# Side-chain changes in a minibinder against a PIN domain protein

The target is a PIN domain-containing protein from Bacteroidota.

Target sequence: MRVIINDANILIDLVQLDLMNEFIKLEMELKTTDFVYEELNEEQKNIIDYYKDSGDIEIIETNDIEDYNRILNILKHSSGLSFEDCSVWHYAEKLQGILLSGDARLRKQALANGISVRGILYVFDQLLLTNLITFDLAINKLEQLYEFNPRLPINAKNERLLRWKSGKHVN

Starting binder sequence: GLMERLQALMDAPKDAIFAISDDDSLSLAEKKPNIIRAVMIYRYNVRQAYQEEAAATGDYSILTYLR

A model of the two together, with the target as the first chain:
Amino acid sequence: MRVIINDANILIDLVQLDLMNEFIKLEMELKTTDFVYEELNEEQKNIIDYYKDSGDIEIIETNDIEDYNRILNILKHSSGLSFEDCSVWHYAEKLQGILLSGDARLRKQALANGISVRGILYVFDQLLLTNLITFDLAINKLEQLYEFNPRLPINAKNERLLRWKSGKHVN
Amino acid sequence: GLMERLQALMDAPKDAIFAISDDDSLSLAEKKPNIIRAVMIYRYNVRQAYQEEAAATGDYSILTYLR
Repeated sequence: MRVIINDANILIDLVQLDLMNEFIKLEMELKTTDFVYEELNEEQKNIIDYYKDSGDIEIIETNDIEDYNRILNILKHSSGLSFEDCSVWHYAEKLQGILLSGDARLRKQALANGISVRGILYVFDQLLLTNLITFDLAINKLEQLYEFNPRLPINAKNERLLRWKSGKHVN
Repeated sequence: GLMERLQALMDAPKDAIFAISDDDSLSLAEKKPNIIRAVMIYRYNVRQAYQEEAAATGDYSILTYLR
């Protein structure tokens, strides 16, 4: 089962799209870090707590000096990354998982260091491939996503809309 | 300018986190909440800098860079 380490923006976007109940049904081990959790506001924490308490999302606690030292080393050798970004990178590395983030600086640097990185469009693709959402729902939610997050790649959106409107997955 | 201000704000939390990490008078349990506080202060200051710049220039599109 694939391990997914989520950054805060992925979780926030999925909550706003009302796709969390579908997301947790993917056959994946869904995790985030205590440092990411601490950056959430109170409403966001309450929502994530629900999925933590149900056992659908794990919040990884950093309590060992070795983990702490690796996160600090990533921070030291990175450019423009936050401490919480480095915590997500560390656990994706340690657990041989997928780093799920939309941050371009994190994606570029983590990919250059051999970390598997995916964004929110990967989540849409997986939900469609597993039949947890329909093409019609995916189209609707993708349009909503780009309304509140217009900085996402426009070519990737247009490719997906074209394919999904024809009942086809993207390659 | 704003870019110089933002760069200084991005570098400052690294310095604070390393200072906390290098403080041998703190246990690991004590270091963790201090690092979290440093990160939260940094995030607040960056958000304020972007909001002030948007208000000064009238260009609110720059707020899309905030998490």

All structures and outcomes here are computed predictions, not measurements.

## Binder helices 2 and 3

How does Ile35Trp, in binder helix 2, compare with the starting sequence?

Result: It ranks worse. Neither version has a reliably predicted binding pose, so contacts cannot explain the cost of the bulky ring. The start remains the parent sequence, the best design so far and the basis for the next mutant.

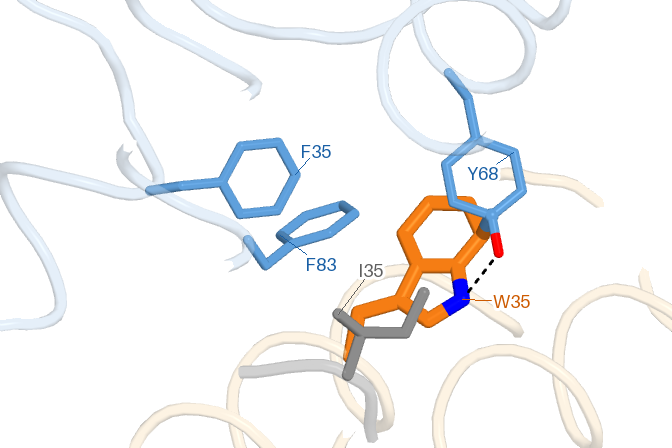
Ile35Trp, with the old side chain in gray, the new one in orange, and target Phe35, Tyr68 and Phe83 in blue. In every panel, a dashed line is a polar contact in that particular model; some don't hold up in repeat predictions, and the text doesn't count them.

What does Met40Asn, also in helix 2, do?

Result: The ranking is about the same. The short, polar asparagine finds no consistent partner on the target, and methionine stays.

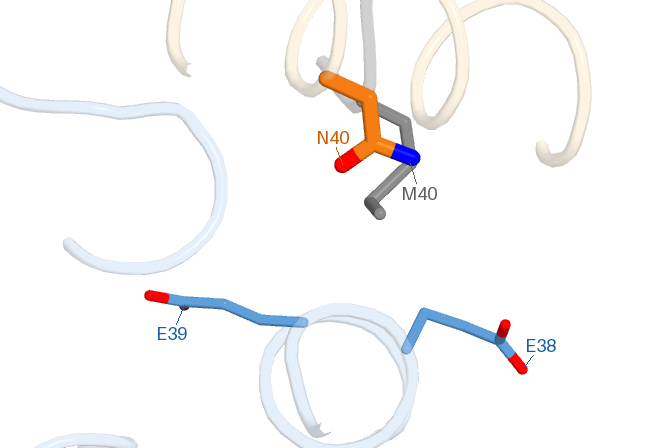
Met40Asn with target Glu38 and Glu39.

How does Leu28Asn, early in helix 2, fare?

Result: This mutant ranks worse and is dropped. Asparagine is less hydrophobic and less suited to a helix than leucine. Either property might matter, but both poses are too uncertain to tell.

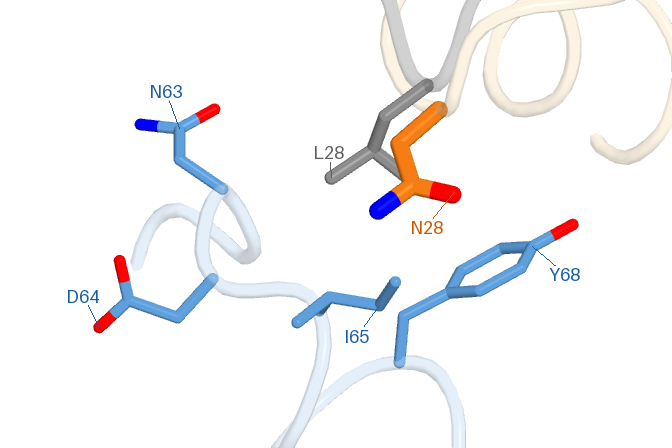
Leu28Asn with target Asn63, Asp64, Ile65 and Tyr68.

What follows from Thr64Ile in helix 3?

Result: The ranking hardly moves, and threonine is kept. With or without the hydroxyl, the binder cannot be placed reliably on the target.

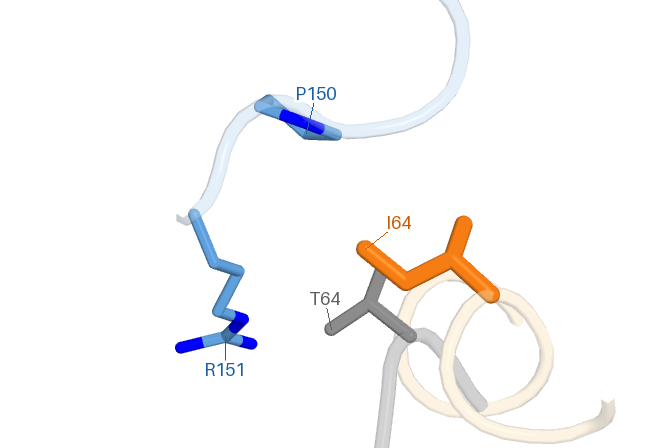
Thr64Ile with target Pro150 and Arg151.

How does Met40Lys in helix 2 compare?

Result: It ranks better, and Lys40 enters the parent sequence. Where the pose was uncertain with methionine, lysine now lies against target Glu38 and forms a salt bridge with it. Opposite charges may help settle this poorly defined interface, despite the like charge of target Lys45 nearby.

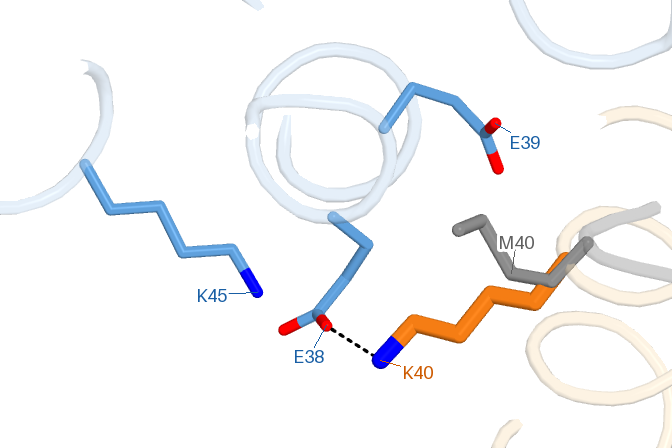
Met40Lys with target Glu38, Glu39 and Lys45.

What happens when Lys31Glu and Ile35Leu in helix 2 accompany Tyr65Phe in helix 3?

Result: The mutant ranks far worse and is discarded. In the parent sequence, Lys31 grazes target Tyr68, Ile35 rests on target Tyr68 and Phe83, and Tyr65 lies against target Arg151. After the changes, no dependable pose remains. The reversed charge, altered branching or missing hydroxyl could each be responsible.

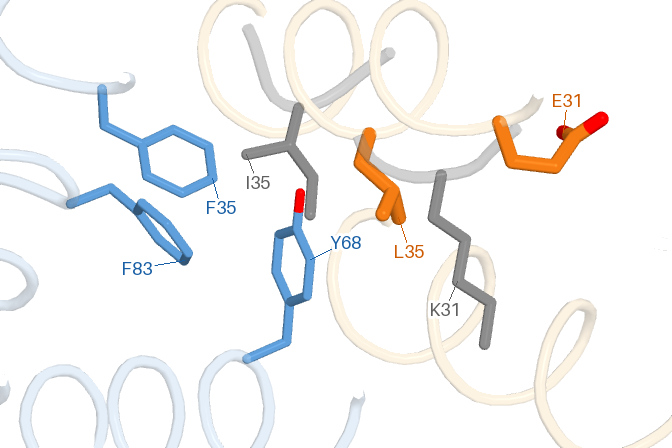
Ile35Leu and Lys31Glu with target Phe35, Tyr68 and Phe83.

## Helix 1 and the target surface from Ile65 to Gly80

What is the effect of Met10Ser in helix 1?

Result: It ranks level with the parent sequence, which is retained. Methionine touches target Gly80, whereas serine makes no lasting contact, suggesting that this touch contributes little.

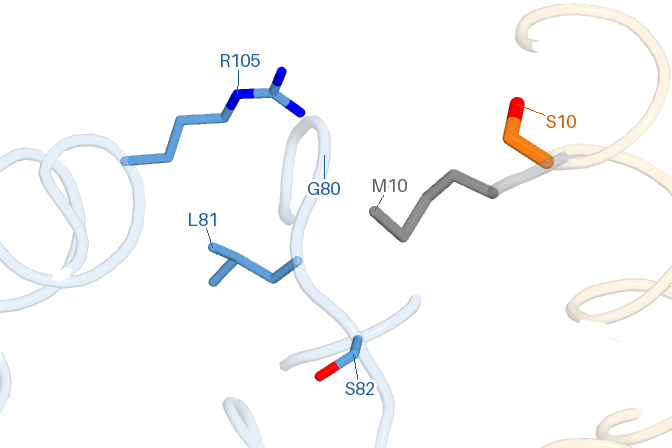
Met10Ser with target Gly80, Leu81, Ser82 and Arg105.

How do Lys14Asn and Ser21Arg in helix 1 fare alongside Arg43Gly in helix 2?

Result: The ranking is essentially unchanged, and none is kept. Binder Asn14 still meets target Leu75 but lacks lysine's hydrogen bonds to the backbone of target Leu75 and Ser78. Binder Arg21 touches target Leu72 as serine does, while Gly43 gives up a salt bridge with target Glu39.

Elsewhere, binder Ile17 and Phe18 leave target Leu75, Ile17 reaches target Leu72, and Thr64 hydrogen-bonds to target Arg151. Gains and losses may cancel, or each may be small.

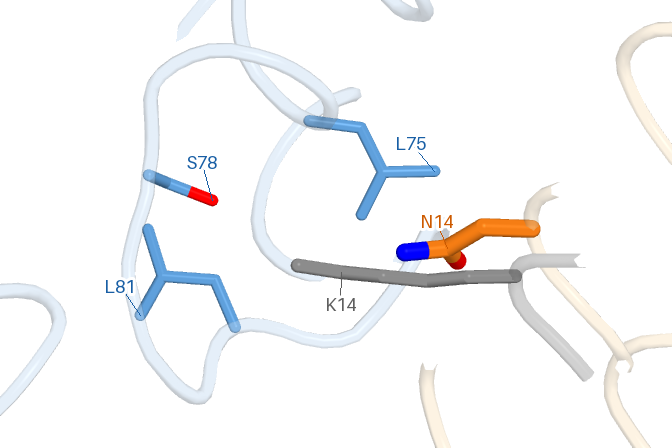
Lys14Asn with target Leu75, Ser78 and Leu81.

Where does Ser21Trp in helix 1 rank?

Result: Far better, so Trp21 joins Lys40 in the parent sequence. Serine reaches only target Leu72, while tryptophan spreads across target Ile65, Tyr68 and Leu72. A broad aromatic ring probably suits this hydrophobic patch by shielding it from water. Binder Thr64 also gains a hydrogen bond to target Arg151, and Phe18 loses contact with target Leu75.

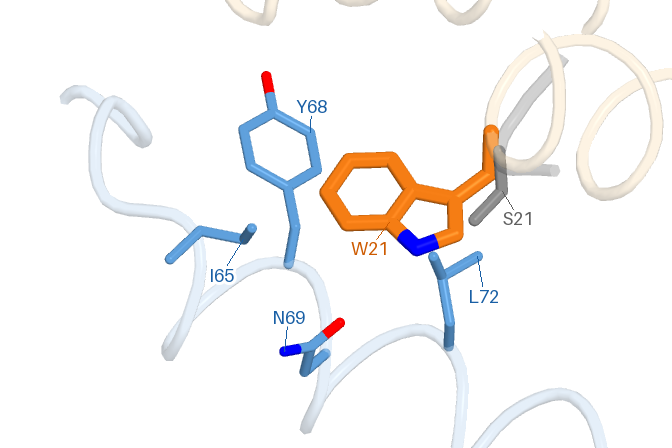
Ser21Trp with target Ile65, Tyr68, Asn69 and Leu72.

## Around target Glu38 and Phe83

What does Lys40Gln in helix 2 do?

Result: It makes little difference, and lysine stays. Glutamine only brushes target Glu38 and Glu39, removing both the salt bridge and the like-charge pairing with target Lys45. These effects may offset each other, or the bridge may matter less once binder Trp21 is present.

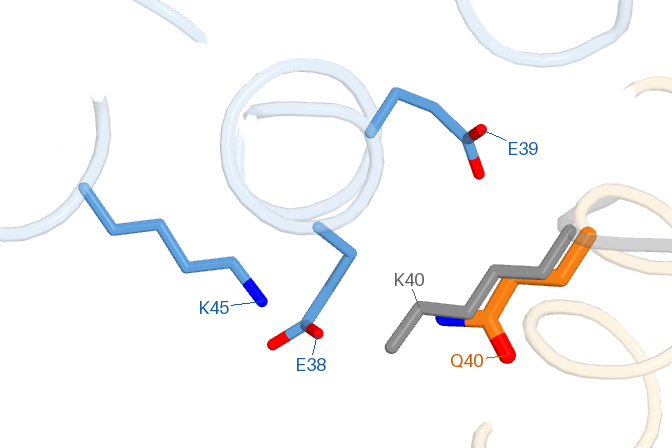
Lys40Gln with target Glu38, Glu39 and Lys45.

How does the neighbouring change Val39Ala fare?

Result: The mutant ranks about the same and is not adopted. Valine sits against target Phe83, while the smaller alanine just skims target Phe83 and Glu84. Binder Phe18, Leu28 and Tyr42 gain packing, but Lys40 loses its salt bridge and Lys14 its hydrogen bond to target Ser78. The interface seems able to adjust around the smaller side chain.

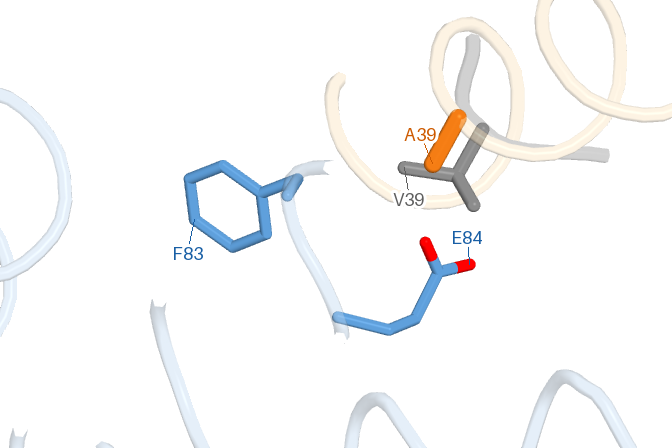
Val39Ala with target Phe83 and Glu84.

## The target loop at Gly80 and Leu81

What comes of Met10Tyr in helix 1?

Result: The ranking holds steady, so the parent sequence keeps methionine. Although larger, tyrosine makes only glancing contact with target Gly80, which methionine rests against.

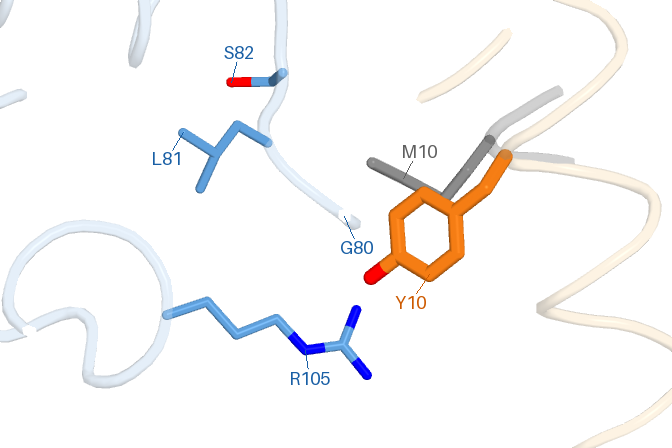
Met10Tyr with target Gly80, Leu81, Ser82 and Arg105.

What comes of Met10Tyr and Pro13Val in helix 1 together with Pro33Ala in helix 2?

Result: This mutant ranks far better, and all three changes are carried forward. Where methionine meets only target Gly80, tyrosine covers target Gly80 and Leu81 and hydrogen-bonds to the Leu81 backbone. Binder positions 13 and 33 have no persistent target contact before or after.

Other contacts shift too: binder Phe18 regains target Leu75 and Leu28 meets target Asn63 and Ile65, while Trp21 leaves target Ile65 and Ile35 leaves target Tyr68. Since Met10Tyr alone is neutral, one or both proline replacements appear necessary, with or without help from tyrosine. Proline cannot donate a backbone hydrogen bond, so replacing it may steady or reposition the helices.

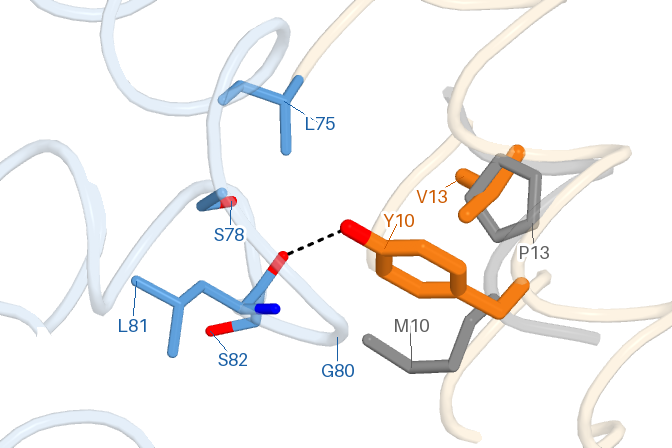
Met10Tyr and Pro13Val with target Leu75, Ser78, Gly80, Leu81 and Ser82.

## Target Glu39, Glu84 and Arg151

How does Arg43Lys in helix 2 compare?

Result: The two rank about equally, and arginine remains. Arginine lies against target Glu39, whereas lysine forms salt bridges with target Glu39 and Glu84. Meanwhile, binder Tyr65 loses its hydrogen bond to target Arg151. That loss, or competition from water, may offset the new charge pairs.

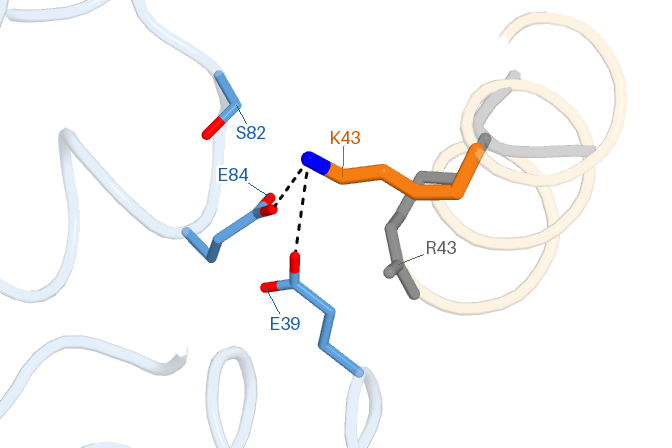
Arg43Lys with target Glu39, Ser82 and Glu84.

What does Thr64Ser in helix 3 do?

Result: It leaves the ranking much as it was and is not kept. Both residues carry a hydroxyl and hydrogen-bond to target Arg151, so threonine's methyl group appears dispensable.

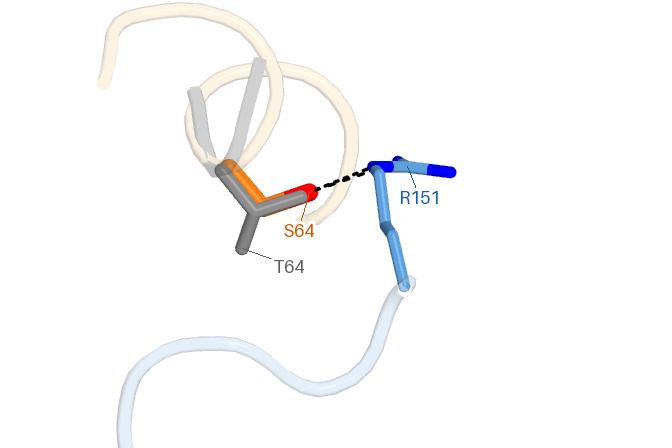
Thr64Ser with target Arg151.

## The hydrophobic face of helix 1

How do Tyr10Gln, Ile17Asn and Phe18Met, all in helix 1, fare together?

Result: They rank far worse, and the parent sequence stands. Binder Gln10 keeps the contact with target Gly80 and the backbone hydrogen bond but loses packing against target Leu81. Binder Asn17 retains target Phe83 and loses Leu75. Like phenylalanine, Met18 meets target Leu72, Leu75 and Lys76.

New hydrogen bonds from binder Lys14 to target Ser78 and from Trp21 to target Asn69 do not compensate. Poorer coverage of the target's leucines is a plausible cause, though no single change can be blamed.

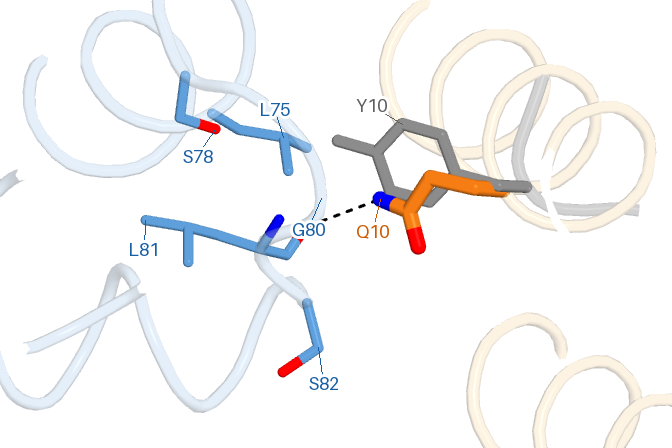
Tyr10Gln with target Leu75, Ser78, Gly80, Leu81 and Ser82.

Where does Trp21Phe in helix 1 rank?

Result: About level with the parent sequence, which keeps tryptophan. Phenylalanine preserves contact with target Tyr68 and Leu72 and adds Ile65, while binder Leu28 loses target Asn63. Either aromatic ring seems adequate for this patch.

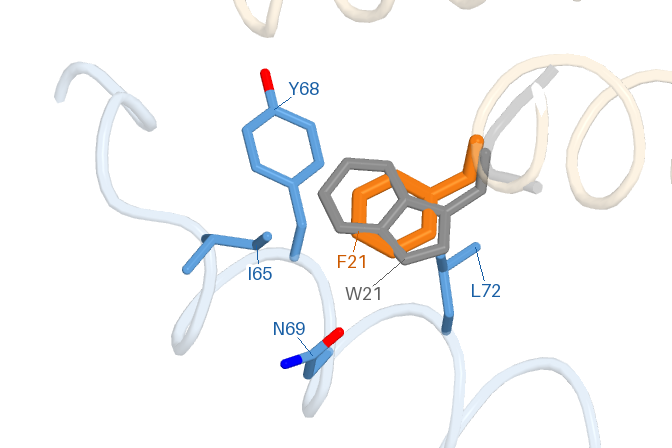
Trp21Phe with target Ile65, Tyr68, Asn69 and Leu72.

## What this target wants from a binder

The best design carries Met10Tyr, Pro13Val, Ser21Trp, Pro33Ala and Met40Lys. It ranks far better than the start, and its interface is predicted with confidence.

Final binder sequence: GLMERLQALYDAVKDAIFAIWDDDSLSLAEKKANIIRAVKIYRYNVRQAYQEEAAATGDYSILTYLR

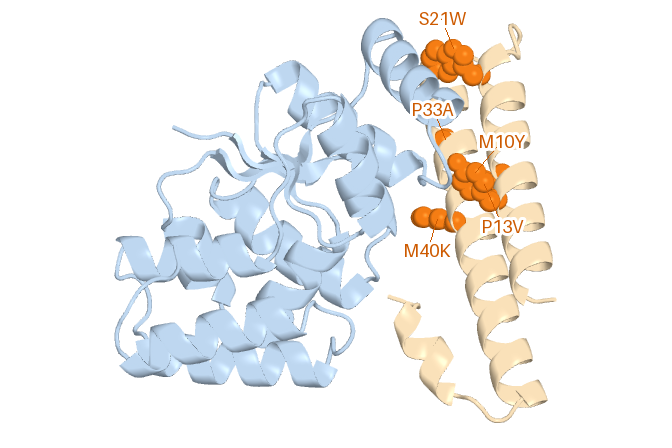
The whole final complex, with the target in pale blue, the binder in pale orange and side chains that differ from the start as orange spheres.

The predictions favor a hydrophobic face on binder helix 1. The clearest preference is for an aromatic ring at position 21, tryptophan or phenylalanine, over target Tyr68 and Leu72. Binder Tyr10, Ile17 and Phe18 extend that face across target Leu75, Leu81 and Phe83, though their importance is shown only as a group. On helix 2, aliphatic Leu28 meets target Ile65 and Tyr68, and Ile35 meets target Phe83.

Polar contacts surround this face. Binder Lys14 hydrogen-bonds to the backbone of target Leu75, Thr64 and Tyr65 bond to target Arg151, and Lys32, never varied, pairs with target Asp34 and Glu61. Near target Glu38, lysine is favored over methionine at binder position 40, although glutamine does as well once Trp21 is present. Binder positions 39, 43 and 64 tolerate conservative changes.

The predictions argue against tryptophan at binder position 35 and asparagine at 28, both tested only in the starting sequence, and probably against keeping both prolines at 13 and 33. They also disfavor combining Lys31Glu, Ile35Leu and Tyr65Phe, or making the helix 1 face more polar at several positions at once.